Researcher: The target is a glutathione transferase from Myxococcia: MLTVYHLETSRSDRVIWLLEELGLDYQVVTFDRDPKTMRAPEAMKALHPLAKAPMLGDGDRILIESGAIFEYLLGRYGDQPGRPQLAPKPSDPDWPDYLQWLHFAEGSAMLPMLLDHFEKAGMCGPVGSSQIAGMARSEMDRLFKALDGILAKQEWMAGPRFTAADCMMGWYIEMIELRGEIAPYPALQRYVAKLAARPARQRAKARAQKAH

The starting minibinder is: SEEIYEIKDGEDPEAHLAAVYQFIMDSLKEIKPSLDPYKQEKLEAFRIFMGDMLDLSLEILDNIKDPADQREYAKSVAKSFKNLFEGFLDKVS

The two are predicted to dock like this:
Amino acid sequence: MLTVYHLETSRSDRVIWLLEELGLDYQVVTFDRDPKTMRAPEAMKALHPLAKAPMLGDGDRILIESGAIFEYLLGRYGDQPGRPQLAPKPSDPDWPDYLQWLHFAEGSAMLPMLLDHFEKAGMCGPVGSSQIAGMARSEMDRLFKALDGILAKQEWMAGPRFTAADCMMGWYIEMIELRGEIAPYPALQRYVAKLAARPARQRAKARAQKAH
Amino acid sequence: SEEIYEIKDGEDPEAHLAAVYQFIMDSLKEIKPSLDPYKQEKLEAFRIFMGDMLDLSLEILDNIKDPADQREYAKSVAKSFKNLFEGFLDKVS
């Protein structure tokens, strides 16, 4: 039995999204924060020493890291007859770009976005005074422009078909819209609209929100 | 209220951050039903971000050994949480 261990305020919805796109059976177990400390509860720590949501259970195995969870699900369950492949095989021409984008959001894109949030919260001194925050802002703008250019020339992140890279990068690009920054990027706008229209994305958002 | 963001004499810094976080989460829960579906998505994204910020702030707090430095850090974080929440409220008003 596949289990998604969800902390009430965590980013587990992209793992749920992949599970819905794969058409797999799964359950969601929701943890609440300790009401006194607001820390993740001890029951969650008992599952894995690093105890960070989302976590995936498969029998006795507990996995963390969204990219690793994606690779695990695709490798173990992703080759289903009669369904679209969500991962190119290593021999496919699209595989190198798929691999790159599958890992790009967490490996490269999230840190500049997090630093920009810190800047806007005033955690880097007066707004506009931090060189590191300025570099993070500049990197974000460069990435948004590059992603817009890529998606102007191809339908999905890794090429002509939807893959698990779109679940990972799509989640990141949706954050651009939710931050109010997508207006200069017409290809990103079109891409987000296509993602929002996917039934599996809609089911994943609904399932992730039930715990709240 | 401005008072929730002010650490009290003798108050544990960890307990203070938890109380500020809880106040913000309770406030978000109260306003959510009055928002249109798009603004509700923005609220959920903000809720996730605040949870990440709390987790990071508590991790940093755990690594500060001097109690006076812990209190100053908690004061700074509480102010940042206030600024983040007020900024969110402005965006959805």
């Amino acid at each position: 039995m596949l289990t998604v261990y969800h902390l009430e305020t965590s980013r587990s919805d992209r793992v749920i999204w992949l599970l819905e796109e794969l058409g797999l059976d799964y359950q969601v177990v929701t943890f609440d924060r300790d009401p006194k400390t607001m820390r993740a509860p001890e029951a969650m720590k008992a599952l894995h020493p690093l105890a960070k949501a989302p976590m995936l259970g498969d029998g006795d195995r507990i996995l963390i890291e969204s990219g690793a969870i994606f690779e695990y699900l695709l490798g173990r369950y992703g080759d289903q007859p009669g369904r679209p492949q969500l991962a190119p095989k290593p021999s496919d021409p699209d595989w190198p770009d798929y691999l790159q984008w599958l890992h790009f959001a967490e490996g490269s894109a999230m840190l500049p976005m997090l630093l920009d949030h810190f800047e806007k919260a005033g955690m880097c001194g007066p707004v506009g005074s931090s060189q590191i925050a300025g570099m993070a802002r500049s990197e974000m703008d460069r990435l948004f422009k590059a992603l817009d250019g890529i998606l102007a020339k191809q339908e999905w992140m890794a090429g002509p078909r939807f893959t698990a890279a779109d679940c990972m990068m799509g989640w990141y690009i949706e954050m651009i819209e939710l931050r109010g920054e997508i207006a200069p990027y017409p290809a990103l706008q079109r891409y987000v609209a296509k993602l929002a229209a996917r039934p599996a994305r809609q089911r994943a958002k609904a399932r992730a929100q039930k715990a709240h | 209220s401005e008072e929730i963001y002010e650490i009290k004499d003798g108050e544990d810094p960890e307990a203070h951050l938890a109380a500020v976080y809880q106040f913000i989460m309770d406030s978000l829960k109260e306003i959510k039903p009055s928002l249109d579906p798009y603004k509700q998505e923005k609220l959920e994204a903000f809720r996730i971000f605040m949870g990440d910020m709390l987790d990071l702030s508590l991790e940093i707090l755990d690594n500060i050994k001097d109690p006076a430095d812990q209190r100053e850090y908690a004061k700074s974080v509480a102010k940042s949480f206030k600024n983040l929440f007020e900024g969110f409220l402005d965006k959805v008003s």

Modeller: All the structures and binding effects here are computed predictions, not laboratory measurements.

Researcher: Round 1 is E14->A, removing a helix 1 salt bridge to target R39. Is this variant predicted to bind better?

Modeller: No, predicted comparable, so the starting design remains the current lead. Alanine only grazes R39, suggesting that this bridge is dispensable.

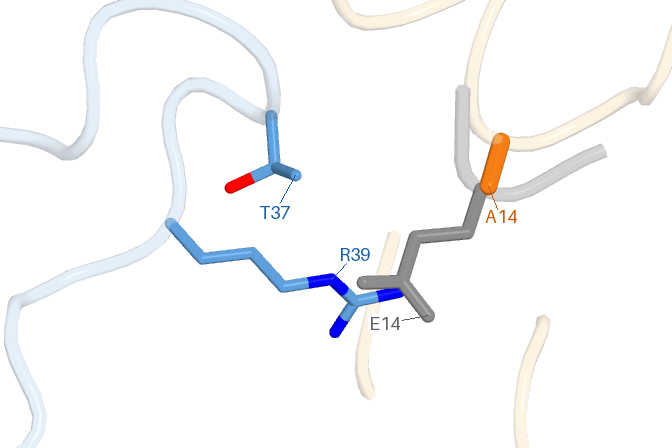
E14->A beside target T37 and R39, with the old side chain gray, the new one orange and target residues blue. Here and below, any dashes link polar atoms that lie close in one sampled model; only those that persist from model to model count as bonds in the text.

Researcher: Round 2 combines A18->L, Y21->N, E44->Q and L58->V. A18 rests against target T37 and M38, Y21 against R33 and M38, and L58 against R39, while E44 brushes Q209. Does the association weaken or strengthen?

Modeller: It weakens greatly in the prediction, and no reliable binding arrangement emerges. Crowding at binder position 18 or losing the tyrosine ring could be responsible.

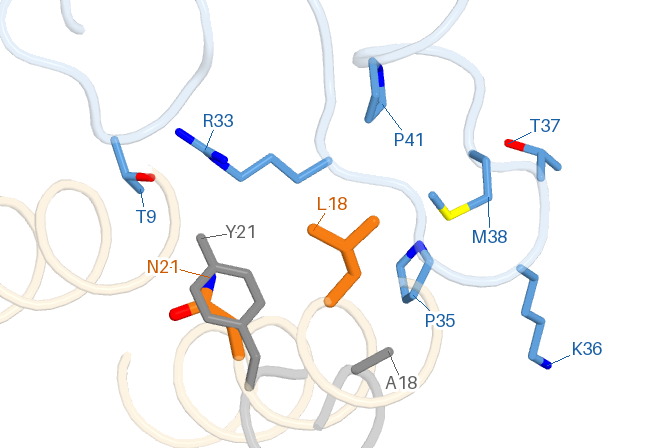
A18->L and Y21->N near target R33, T37 and M38.

Researcher: Round 3 makes E14->W, E44->T and L54->D, altering the contacts with target R39, Q209 and M38, respectively. Positive, negative or null for affinity?

Modeller: Negative, the model predicts. T44 hydrogen-bonds to target Q209 and D54 pairs with R33, while W14 hardly reaches R39. The new polar contacts may not repay what is lost, but no single substitution can be blamed.

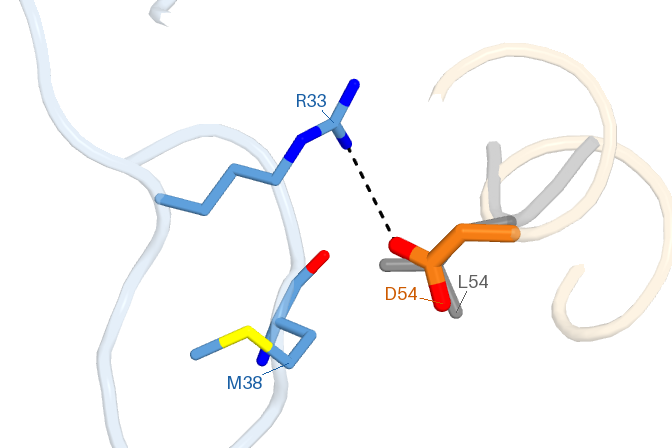
L54->D with target R33 and M38.

Researcher: Round 4 is S80->E, where helix 3 meets target M123. Will the binder engage more strongly?

Modeller: No, less strongly, by prediction. The binder shifts, gaining polar contacts elsewhere, but I48, F49 and M53 lose packing against target S10, H117 and F118. A long, charged side chain probably fits poorly beside M123.

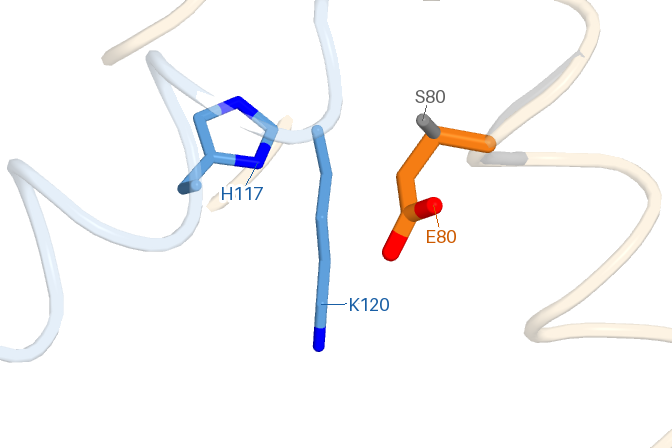
S80->E near target H117 and K120, with the old binder laid onto the new pose.

Researcher: Round 5 has A18->P, F49->R and D52->E. A18 touches target T37 and M38, F49 lies against H117, and D52 pairs with R11. If built, would it beat the current lead?

Modeller: Probably not; they are predicted to be even. P18 and E52 preserve those contacts. R49 still meets target H117, but its charge sits near R179, possibly offsetting its added packing.

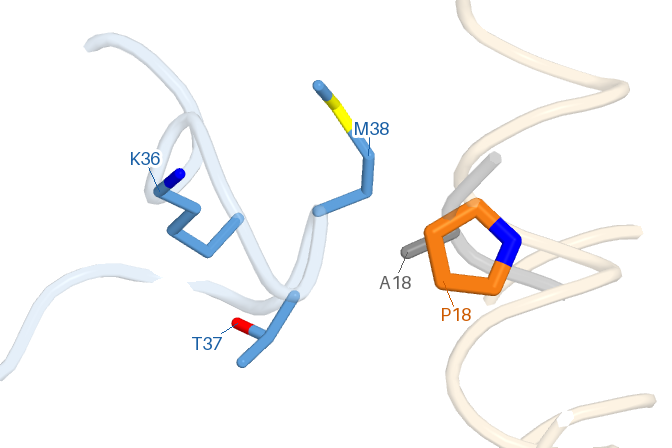
A18->P beside target K36, T37 and M38.

Researcher: Round 6 is R47->Y in helix 2, where the arginine skims target T9 and H212. How does binding shift, if at all?

Modeller: Predicted binding doesn't shift. The ring settles against target T9, apparently adding little.

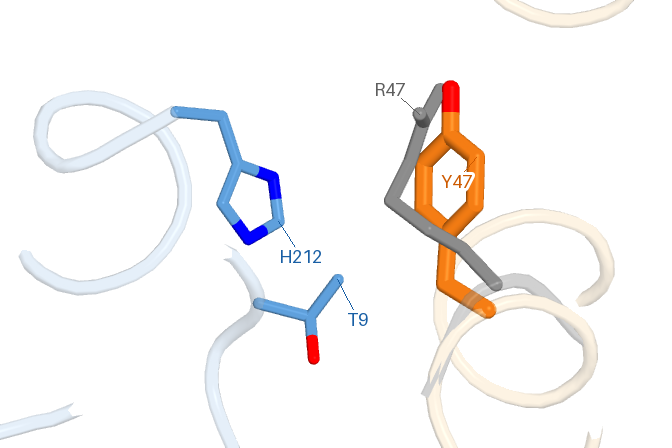
R47->Y with target T9 and H212.

Researcher: Round 7 joins A18->L, Y38->N and L84->N. These residues contact target T37 and M38, E177, and A121, respectively. Is this predicted to be the better binder?

Modeller: No, predicted far worse, with no dependable placement. Both designs carrying L18 fare badly while compact proline is tolerated, hinting at limited room. Losing the packing of binder Y38 and L84 could matter just as much.

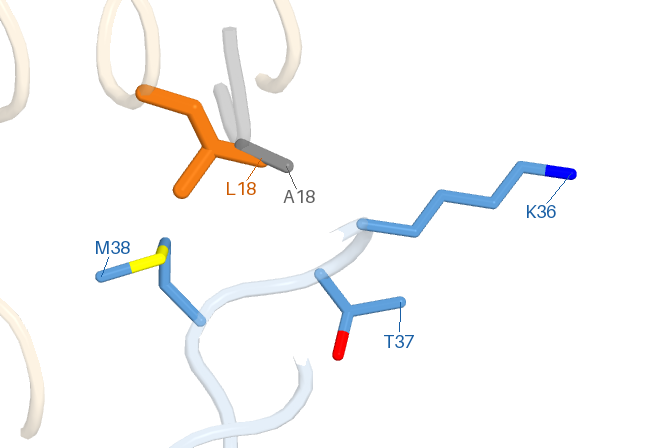
A18->L beside target K36, T37 and M38.

Researcher: Round 8 brings Y21->Q, F49->M, D52->K and D62->Q. Y21 leans on target R33 and M38, and F49 on H117; the aspartates pair with R11 and R39. Stronger or weaker association?

Modeller: Much weaker, the model suggests, and it cannot place the binder with confidence. Putting lysine by target R11 plausibly causes repulsion, though the ring at binder position 21 is also gone again.

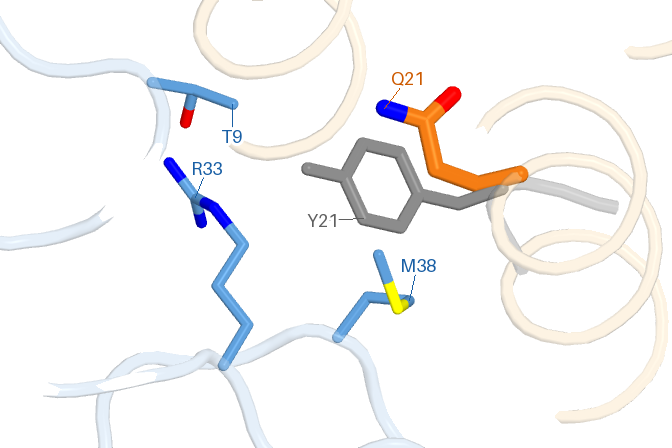
Y21->Q near target T9, R33 and M38.

Researcher: Round 9 is I48->F, D52->E and S80->G. I48 lies along target T9, S10 and R11, D52 pairs with R11, and S80 touches M123. How do you rate it for affinity?

Modeller: Positive in the prediction, making it the current lead. F48 reaches target M110, W171 and M175, and binder F49 gains M110, M113 and L114. E52 bridges target R11 and K52, while G80 makes little contact. Fuller hydrophobic burial is a likely reason, though the substitutions are not separated.

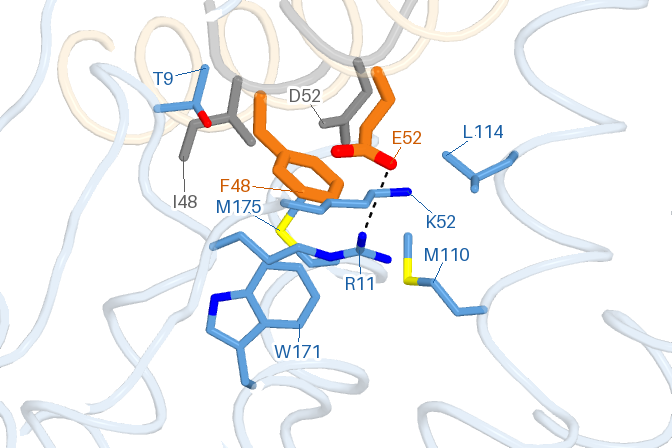
I48->F and D52->E with target R11, K52, M110, L114, W171 and M175.

Researcher: Round 10 makes K42->I, R47->K, A78->G and K91->R. K42 hydrogen-bonds to the target's L178 backbone and R47 to H212; A78 has no lasting contact, and K91 brushes R179. Will it engage more strongly?

Modeller: Yes, more strongly as modelled, and all four carry forward. I42 and K47 give up those bonds and G78 stays clear, but R91 hydrogen-bonds to the backbone of target E177 and L178. The contacts alone don't settle what drives the gain.

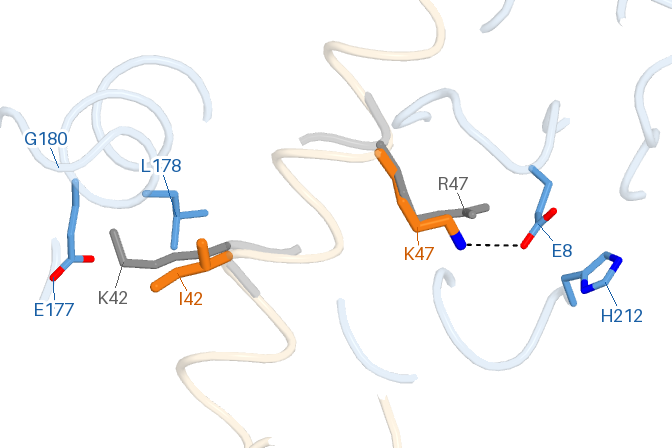
R47->K and K42->I near target E8, L178 and H212.

Researcher: Round 11 is M53->A. This helix 2 methionine contacts target H117, F118, A121 and M123. Would the variant beat the current lead?

Modeller: Most likely yes, by a large predicted margin, so it takes over. A53 retains only target F118, but its neighbours gain: F49 forms a backbone hydrogen bond to H117, E52 meets F118, and S57 meets M123. Methionine probably held the surfaces apart, and alanine lets the helix sit closer.

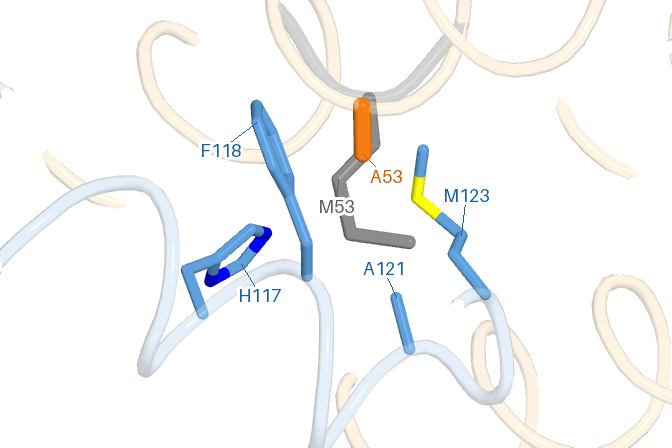
M53->A with target H117, F118, A121 and M123.

Researcher: Round 12 combines F49->L, L54->N and S57->A. F49 spans target M110, M113, L114, H117, M175 and R179; L54 touches R33 and M38, and S57 touches M123. Does binding shift?

Modeller: Not in the prediction, so the current lead stays. L49 keeps target H117, M175 and R179, N54 hydrogen-bonds to the M38 backbone, and A57 keeps M123. New packing by binder A45 and F48 against M175 may compensate for the lost ring.

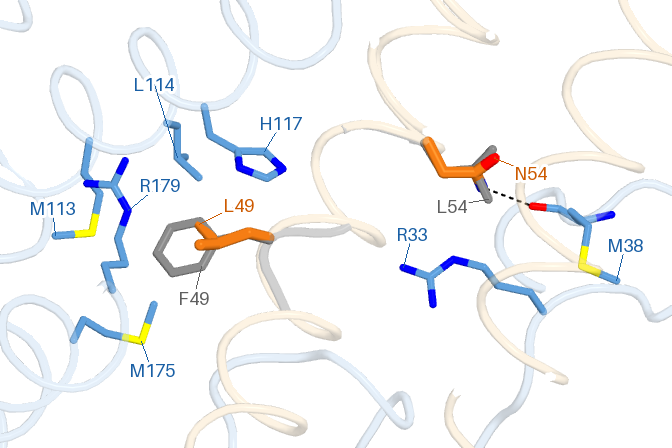
F49->L and L54->N near target R33, M38, H117, M175 and R179.

Researcher: Round 13 has K32->L, L54->D and R91->K. K32 skims target Q209, L54 rests on R33 and M38, and R91 bonds to the E177 and L178 backbone. Is it predicted to be better?

Modeller: No, predicted comparable. L32 has no stable contact, D54 pairs with target R33, and K91 loses the hydrogen bonds. So arginine 91 seems inessential, and aspartate 54 is not necessarily harmful.

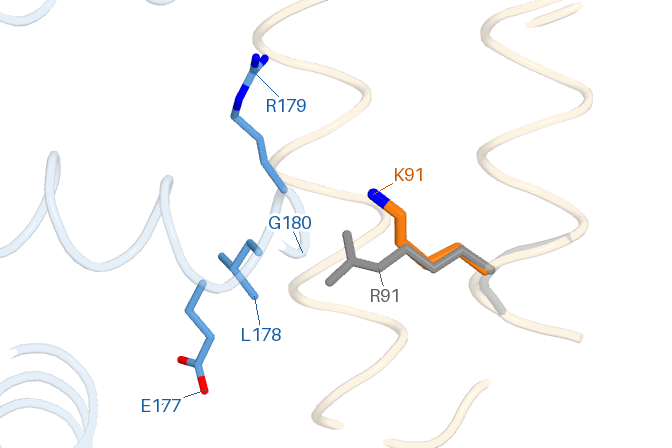
R91->K beside target E177, L178, R179 and G180.

Researcher: Round 14 is E14->R, K47->L, L56->M and R91->K. E14 and K47 pair with target R39 and E8, L56 covers F118 and M123, and R91 binds the E177 and L178 backbone. Does the association strengthen or weaken?

Modeller: Neither, as computed. M56 keeps its packing, L47 meets target T9, and K91 bonds to L178. Even R14, near the like charge of target R39, is tolerated, so both salt bridges appear secondary.

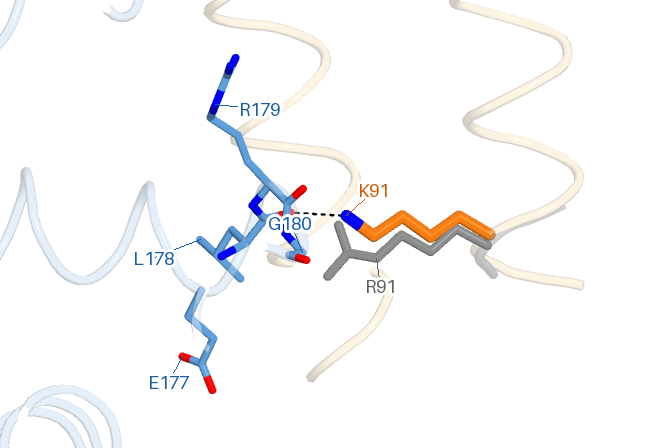
R91->K with target E177, L178, R179 and G180.

Researcher: Round 15 makes G51->Q, E52->V, L58->P and D62->W. G51's backbone bonds to target R33, E52 touches L114 and F118, and L58 and D62 hold R39. Positive, negative or null?

Modeller: Negative for predicted affinity. Q51 hydrogen-bonds to target T9 and V52 keeps F118, but P58, W62 and E14 all lose R39, and Y21 loses R33. Releasing that loop may be the cost, and proline could also distort helix 2.

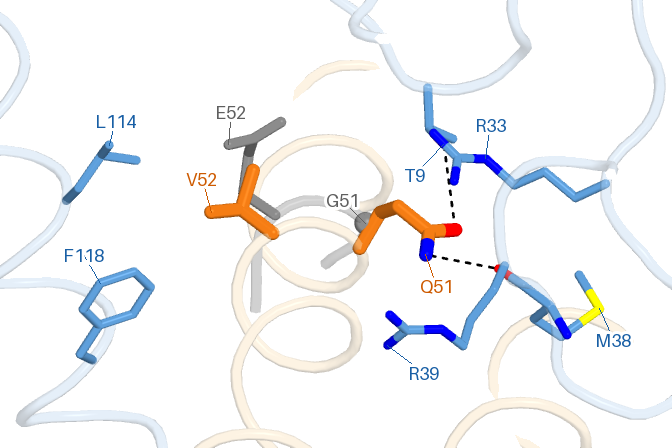
G51->Q and E52->V near target T9, R33, L114 and F118.

Researcher: Which design is best overall?

Modeller: The round 11 design, predicted to bind far better than the start. It carries K42->I, R47->K, I48->F, D52->E, M53->A, A78->G, S80->G and K91->R: SEEIYEIKDGEDPEAHLAAVYQFIMDSLKEIKPSLDPYKQEILEAFKFFMGEALDLSLEILDNIKDPADQREYAKSVGKGFKNLFEGFLDRVS

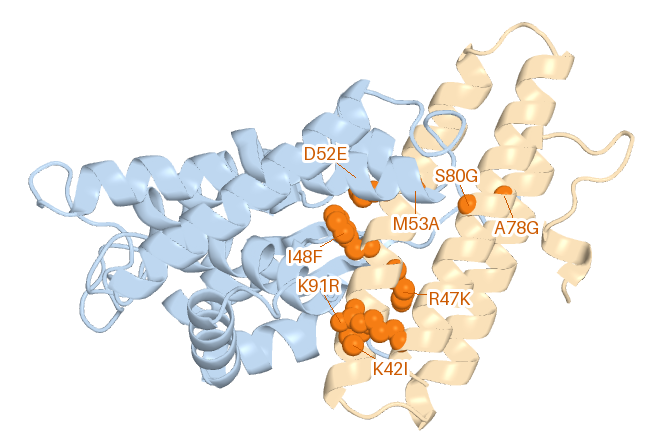
The whole final complex, with the target pale blue, the binder pale orange and side chains that differ from the start as orange spheres.

Researcher: What does this target want from a binder?

Modeller: The predictions favor a closely seated helix 2 with hydrophobic side chains: phenylalanine at 48 against target M110 and W171, phenylalanine or leucine at 49 by H117, and leucine or methionine at 56 on F118 and M123. Small alanine at 53 is the clearest single gain.

They also favor holding the target's R33 to R39 loop, where the best design uses a compact residue at 18, Y21, L58 and acidic D55 and D62. Binder positions 14, 47, 54 and 91 look more forgiving.

Avoid methionine's bulk at 53 and glutamate at 80. Leucine at 18, small polar replacements for Y21, lysine at 52 and proline at 58 are also suspect, although each appears only alongside other substitutions.